Mutating an antibody Fv against a phage terminase small subunit

The target is the P27 family phage terminase small subunit from a Pirellulaceae bacterium.

Target sequence: MKHPPPQHLDEQSRAKWSELLPILERRGDVDGGTMDALSCYCSAWSRWTAAEAKVSELGTVVKSPAGFPVANPYVSIAAAAQRQMRQWALELRLTPKSRGRKAESGEESAVSRILRVMDQQEATA

Starting binder, with VH and VL each numbered sequentially: VH: QVQLVQSGAEVKKPGASVKVSCKASGYDFSSSNINWVRQAPGQGLEWMGWILVRLGSTNYAQKVQGRVTMTADTSTSTAYMDLRSLRSDDTAVYYCARLHPERRDGEVKPSAVWGQGTTVTVSS VL: DIVMTQTPLSLSVTPGQPASISCKSSQSVLFGEYMNFLYWYLQKPGQPPQLLIYEASNRASGVPDRFSGSGSGTDFTLKISRVEAEDVGIYYCMQSLRTPKTFGQGTKVEIK

The two are predicted to dock like this:
């Protein structure tokens, strides 16, 4: 790989890097700035998916040591990671709107699907 | 009533692929994680990965990274695990599972559930 | 990876007597101050594993009260107050705080 993932990325982040890097390469969008942005996106994606798994396993409300219902801290972690992902996806032009083109008919990218699910979550919260 | 029902046993040669299905019933499939765990003959349990069905996100154990694909079809409530480039040490019983009790809005639902297991034998 | 170490690996028990299984993790599996991501499973002969204890100390639905879990952080114990013939099998602890999710080696429980 011409541009290997940074050493600080975990396994899940590095898998996402390998998925997305070819897209940027085909567009000629590879420089130090876009590689740093891709690293940030992949790191946020990894945090987001891990936090969402914990929300699925625990629910949005947990009990404090004293027995009172409190918000699951992973809800906030997921929301913050989701926001960072959206910001970096736009900077990297990974969505149809950020590319200045209409979405491809009949196909939805993995990034666009994730963003759609995030919007649904925010609307029902 | 919550069930995970897996596809039948498979016998494969080294280098082939296997795709195991896991059909869920009795709960909201799209709202949970499906984990895949395998057990080689006479050995303990080894986690292979999970799929977060709602998002389609996956996490794979490093040992199988690059050879495994986990997917889910919400229209049929079925999860799939595709393991490629099979080796003899992939011979095992493969389980799909919800490893945790389901929790929703502070309520703990029925206990975790495992599929019945799918025996995959890889022999030359 | 978080390594889960069970002791003993094998246990032979007279019916009606207690049994105790230890599980130690190489890193804490406690989520903040709230819960331990520590689970106990029993795999009876010829069956898939089944959940006994979730979050270190809570019995799963349908699990008899002779089973109890305790511990926090890195040290956990499963106790069976009076072992019965139906309790024969292999017991696994599992941590779910971090991926990869990891199991202990298993403890085989047999009746003398």
């Amino acid at each position: 790989m011409k541009h290997p993932p940074p050493q600080h990325l975990d396994e899940q982040s590095r898998a996402k890097w390998s998925e997305l890097l070819p897209i940027l390469e085909r567009r000629g969008d590879v420089d130090g700035g876009t590689m740093d942005a891709l690293s940030c996106y992949c790191s946020a994606w990894s945090r987001w998916t891990a936090a969402e798994a914990k929300v699925s396993e625990l629910g949005t409300v947990v009990k404090s040591p004293a027995g009172f219902p409190v918000a699951n801290p992973y809800v906030s972690i997921a929301a913050a990671a989701q926001r960072q992902m959206r910001q970096w996806a736009l900077e990297l032009r990974l969505t149809p709107k950020s590319r200045g083109r209409k979405a491809e008919s009949g196909e939805e990218s993995a990034v666009s699907r994730i963003l759609r699910v995030m919007d649904q979550q925010e609307a029902t919260a | 009533q919550v069930q995970l029902v897996q596809s039948g046993a498979e016998v494969k040669k080294p280098g082939a692929s296997v795709k195991v299905s896991c059909k869920a019933s009795g709960y909201d499939f799209s709202s949970s994680n499906i984990n895949w765990v395998r057990q080689a003959p006479g050995q303990g349990l080894e986690w292979m990965g999970w799929i977060l069905v709602r998002l389609g996100s996956t996490n794979y154990a490093q040992k199988v990274q690059g050879r495994v694909t986990m997917t889910a079809d919400t229209s049929t409530s079925t999860a799939y695990m595709d393991l490629r480039s099979l080796r003899s040490d992939d011979t095992a019983v493969y389980y799909c599972a919800r490893l945790h009790p389901e929790r929703r809005d502070g309520e703990v639902k029925p206990s975790a559930v495992w599929g019945q297991g799918t025996t995959v034998t890889v022999s030359s | 990876d978080i390594v889960m170490t069970q002791t003993p690996l094998s246990l032979s028990v007279t019916p009606g007597q207690p049994a105790s299984i230890s599980c130690k993790s190489s890193q804490s599996v406690l989520f903040g101050e709230y819960m331990n991501f520590l689970y106990w499973y029993l795999q009876k002969p010829g069956q898939p594993p089944q959940l006994l204890i979730y979050e270190a100390s809570n019995r799963a639905s349908g699990v008899p009260d002779r089973f109890s879990g305790s511990g926090s952080g890195t040290d956990f114990t499963l106790k069976i107050s009076r072992v019965e013939a139906e309790d024969v099998g292999i017991y696994y602890c599992m941590q779910s705080l971090r991926t990869p999710k990891t199991f202990g080696q298993g403890t085989k429980v047999e009746i003398k």

All structures and binding effects described here are computed predictions, not measurements.

1. Problem: Is VL Phe31→Leu worth making? Solution: Probably not; binding is predicted to fall. The phenylalanine rests against target Pro73 and Tyr74, and leucine may cover those rings less well. The variant cannot be placed reliably on the target, so its own contacts are unknown.

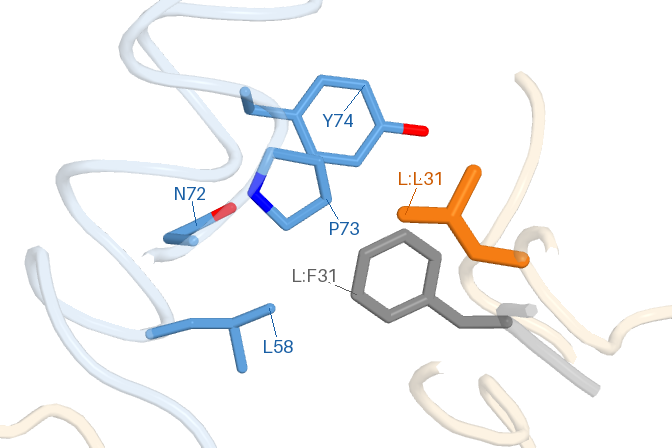
VL Phe31→Leu near target Pro73 and Tyr74, with the old side chain gray, the new one orange and target residues blue. Dashes in these pictures mark polar contacts in a single prediction; the discussion ignores those that don't recur across predictions.

2. Problem: Does binding improve with VH Ser32→Asp + VH Leu52→Phe + VL Tyr34→Phe + VL Met35→Ile? Solution: No, it is predicted to worsen. In the parent sequence, VH Leu52 meets target Glu52 and Ala53, VL Tyr34 meets target Pro65 and Pro73, and VL Met35 meets target Leu58. Reshaping these side chains may spoil the fit, but no dependable model shows how.

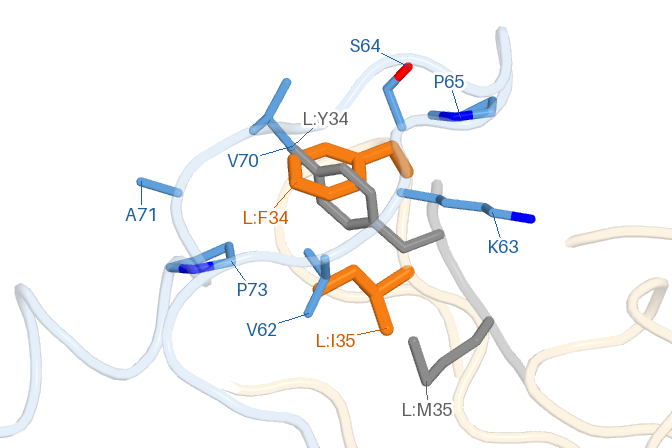
VL Tyr34→Phe + VL Met35→Ile near target Ser64, Pro65 and Pro73.

3. Problem: Should VH Asn33→Lys + VH Leu55→Met + VL Glu33→Met + VL Leu97→Glu bind worse than the parent sequence? Solution: Yes, far worse, by prediction. VH Asn33 donates a hydrogen bond to target Glu57, and VH Leu55 lies against target Trp48 and Glu52. The replacements' contacts are uncertain, and no single mutation can be blamed.

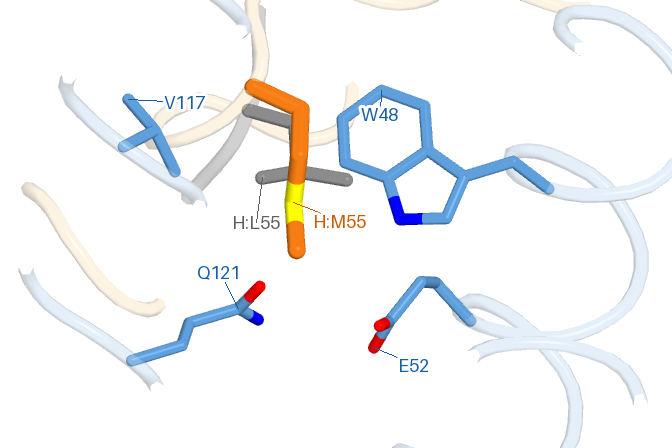
VH Leu55→Met near target Trp48 and Glu52.

4. Problem: How would binding shift with VH Thr58→Val? Solution: It is expected to weaken. The threonine hydrogen-bonds to target Gln12 through its backbone, which valine also has. With no trustworthy structure for the variant, the contacts leave this loss unexplained.

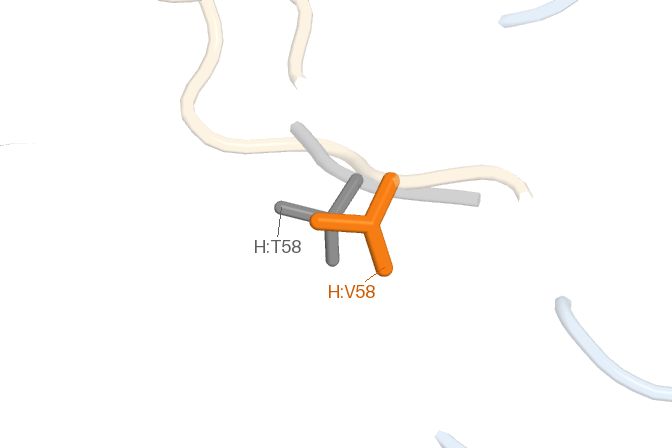
VH Thr58→Val, with no target residue close enough to draw.

5. Problem: Is VH Ser31→Leu + VH Leu52→Lys + VL Phe31→Tyr + VL Phe37→His worthwhile? Solution: Probably not; a large drop in binding is predicted. The original residues touch target Ser56, Glu52 and Ala53 from VH, and target Pro73, Tyr74, Lys54 and Leu58 from VL. Both chains' contact surfaces change together, and the new arrangement is unresolved, so the cause stays open.

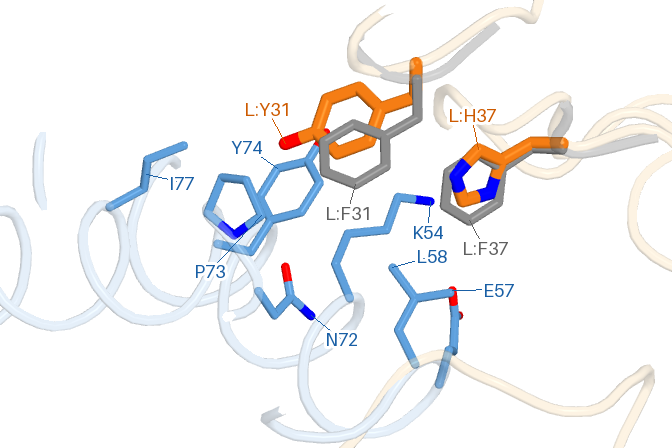
VL Phe31→Tyr + VL Phe37→His, laid onto the parent sequence's pose, near target Lys54, Pro73 and Tyr74.

6. Problem: Does the Fv bind better with VH Leu52→Phe + VH Arg54→Tyr + VH Asn59→Tyr + VL Phe31→Leu? Solution: No, predicted binding is far worse. VH Arg54 forms a salt bridge with target Glu52, and VH Asn59 hydrogen-bonds to target Gln12. No clear binding geometry emerges, but neutral tyrosine cannot keep that salt bridge, and the VL mutation is already unfavorable alone.

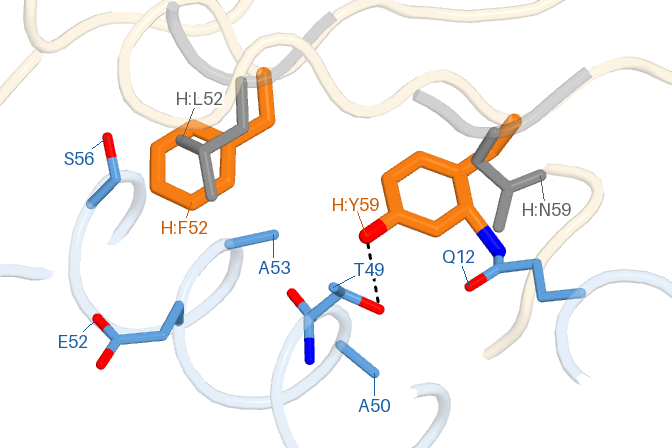
VH Leu52→Phe + VH Asn59→Tyr near target Gln12, Glu52 and Ala53.

7. Problem: Would VH Asn33→Gln + VH Trp50→Ile + VH Arg54→Asn + VH Ser57→Met fall behind the parent sequence? Solution: Yes, it is predicted to bind much worse. The set removes both the ring against target Ala53 and the charge paired with target Glu52. Either loss could matter, though where the replacements settle is unclear.

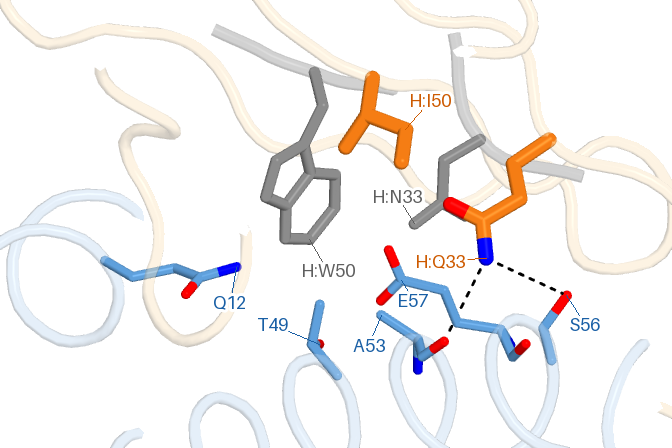
VH Asn33→Gln + VH Trp50→Ile near target Thr49, Ala53 and Glu57.

8. Problem: What happens to binding with VH Ser32→Gly + VH Asn33→Asp + VH Leu55→Pro + VL Phe31→Leu? Solution: It is expected to weaken sharply. Aspartate could repel target Glu57, the asparagine's partner, while proline could distort the loop touching target Trp48. The modelled complex is too uncertain to confirm either idea, and the unfavorable VL mutation is present again.

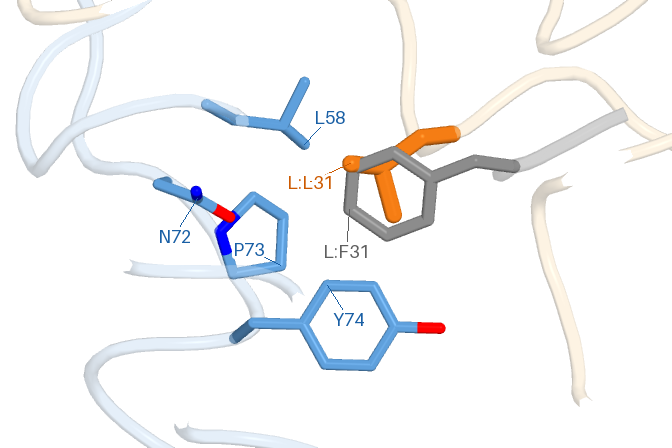
VL Phe31→Leu near target Leu58, Pro73 and Tyr74.

9. Problem: Is VH Leu55→Arg + VH Ser57→Ile + VH Gly106→Leu + VL Glu33→Asp worth adopting? Solution: Probably not; computed binding declines. VH Leu55 and Ser57 sit against the target helix bearing Trp48, Thr49 and Glu52, while the other two positions only graze the target. Bulkier side chains may crowd that helix, though their placement is unknown.

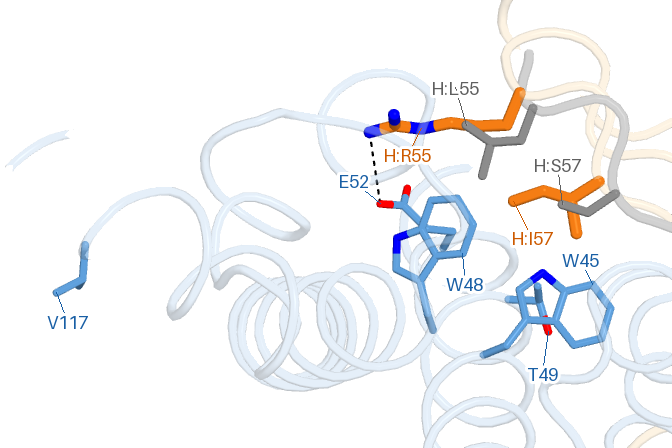
VH Leu55→Arg + VH Ser57→Ile near target Trp48, Thr49 and Glu52.

10. Problem: Does VH Trp50→Ala improve binding? Solution: No, the prediction is far worse. The tryptophan covers target Ala53, and without it the Fv finds no convincing position. A small target side chain probably leaves space that a broad ring fills and a methyl group cannot.

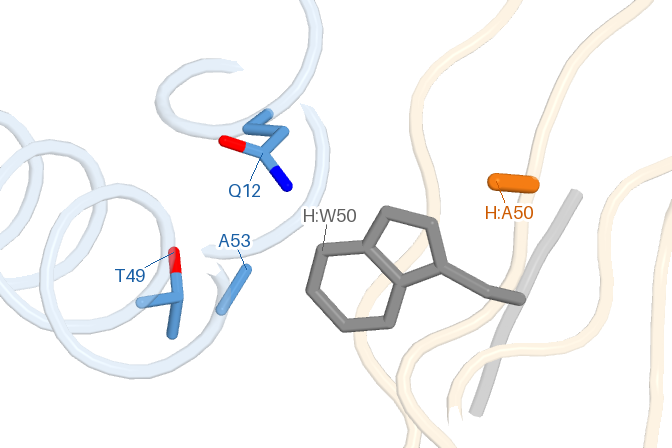
VH Trp50→Ala near target Gln12, Thr49 and Ala53.

11. Problem: Should VL Phe37→His bind worse than the parent sequence? Solution: No, it is predicted to bind better. Phenylalanine contacts target Lys54 and Leu58, whereas histidine keeps Lys54 and both touches and hydrogen-bonds to target Tyr74. A ring with polar atoms seems to suit this spot, a benefit hidden in variant 5. VL Met35 also gains contact with target Tyr74, and VL Glu55 with target Leu58. This variant becomes the parent sequence.

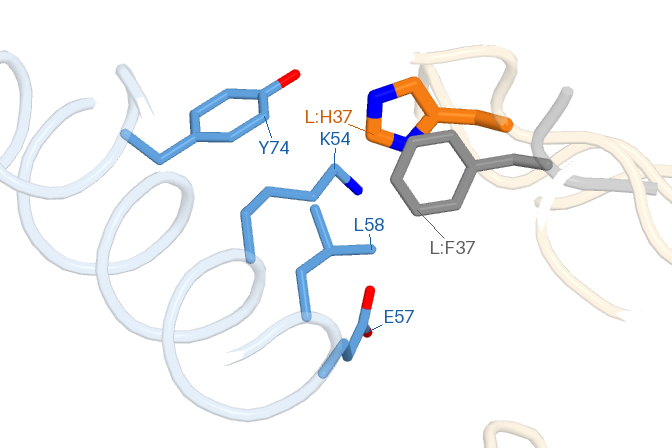
VL Phe37→His near target Lys54, Leu58 and Tyr74.

12. Problem: How would binding respond to VH Asn33→Leu? Solution: It is expected to strengthen. In the current parent sequence, the asparagine only brushes target Ala53, Ser56 and Glu57. Leucine settles against Ala53 and Glu57, probably matching their nonpolar carbons better. Although VL Glu55 loses contact with target Leu58, the mutation is carried forward.

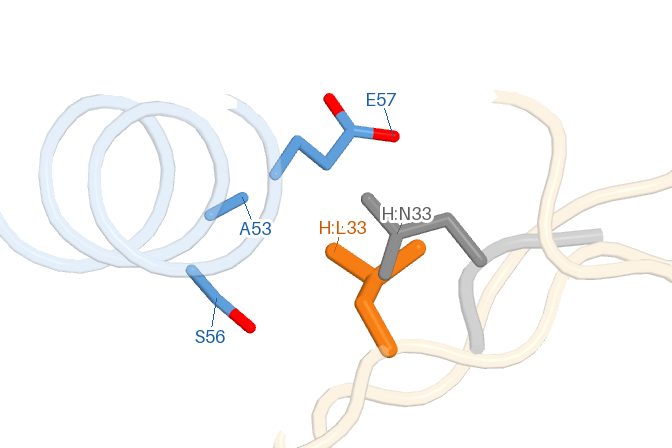
VH Asn33→Leu near target Ala53, Ser56 and Glu57.

13. Problem: Is VH Gly56→Arg + VH Ser57→Ala + VH Leu99→Pro + VL Gly32→Thr worth making? Solution: Probably, yes; a gain in binding is predicted. Unlike glycine, VH Arg56 lies against target Arg113, despite their like charges. VH Ala57 retains contact with target Thr49, VL Thr32 grazes target Pro73, and VH position 99 still has no lasting contact. VL Glu55 regains target Leu58, while VH Ser31 loses its backbone hydrogen bond to target Ser56. No mutation can be credited alone, and all four join the parent sequence.

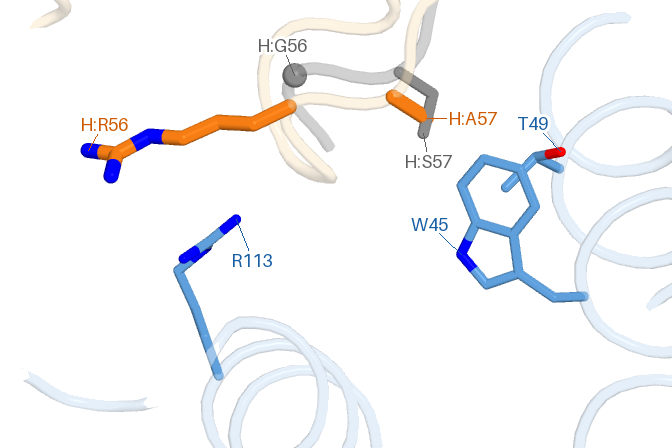
VH Gly56→Arg + VH Ser57→Ala near target Trp45, Thr49 and Arg113.

14. Problem: Does VH Leu52→Trp + VH Ala57→Pro + VL Tyr34→Asn + VL Ser96→Ile give better binding? Solution: No, it is predicted to be far worse. VH Trp52 reaches target Trp48 and Gln121 but gives up Ala53, and VL Asn34 loses target Ser64. VH Leu55 and Asn59 also stop packing against target Glu52 and Gln12, respectively. New contacts, including VH Pro57 with target Trp45 and VL Ile96 with target Glu57, apparently fail to compensate.

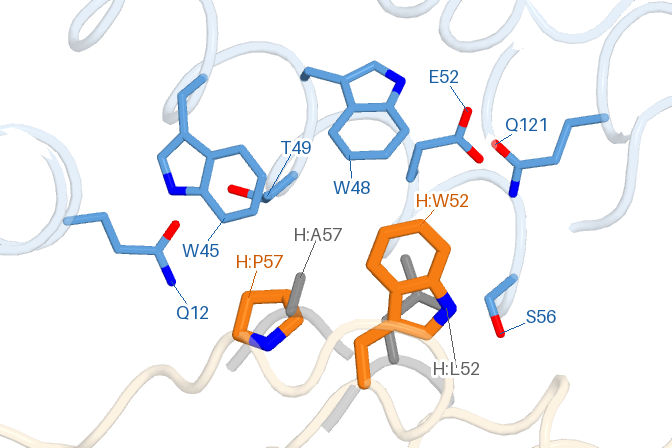
VH Leu52→Trp + VH Ala57→Pro near target Trp45, Trp48, Glu52 and Gln121.

The best design is variant 13, which carries VH Asn33→Leu + VH Gly56→Arg + VH Ser57→Ala + VH Leu99→Pro + VL Gly32→Thr + VL Phe37→His. It is predicted to bind far better than the starting Fv, with moderate confidence in the modelled interface.

Final sequence: VH: QVQLVQSGAEVKKPGASVKVSCKASGYDFSSSLINWVRQAPGQGLEWMGWILVRLRATNYAQKVQGRVTMTADTSTSTAYMDLRSLRSDDTAVYYCARPHPERRDGEVKPSAVWGQGTTVTVSS VL: DIVMTQTPLSLSVTPGQPASISCKSSQSVLFTEYMNHLYWYLQKPGQPPQLLIYEASNRASGVPDRFSGSGSGTDFTLKISRVEAEDVGIYYCMQSLRTPKTFGQGTKVEIK

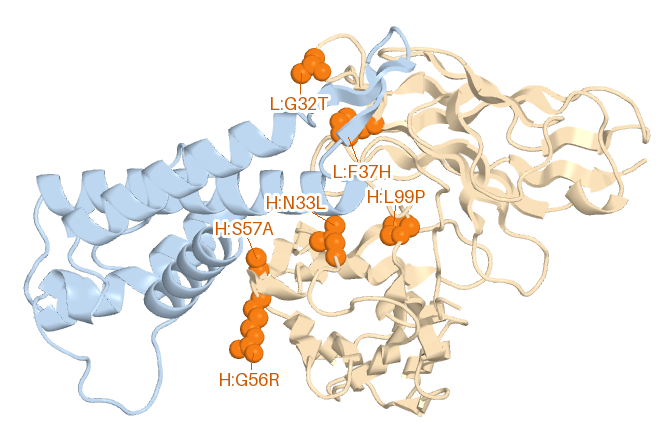
The final complex, with the target pale blue, the binder pale orange and side chains that differ from the start as orange spheres.

What does this target want? Along the target helix from Trp48 to Leu58, the predictions favor hydrophobic cover: a large ring at VH Trp50 and leucine at VH 33, supported by VH Leu52 and Leu55. Around target Pro73 and Tyr74, they favor aromatic VL Phe31 and hydrogen-bonding VL His37. The final model also pairs VH Arg54 with target Glu52 and VL Lys101 with target Glu57. Hydrogen bonds link VH Thr58 and Asn59 to target Gln12, and the VL Ser96 backbone to target Lys54.

The predictions argue against shrinking VH Trp50 to alanine, replacing VL Phe31 with leucine, or putting valine at VH 58. Every variant that alters VH Leu52, Arg54 or Leu55 also fares worse, so keeping them is prudent, although none is tested alone.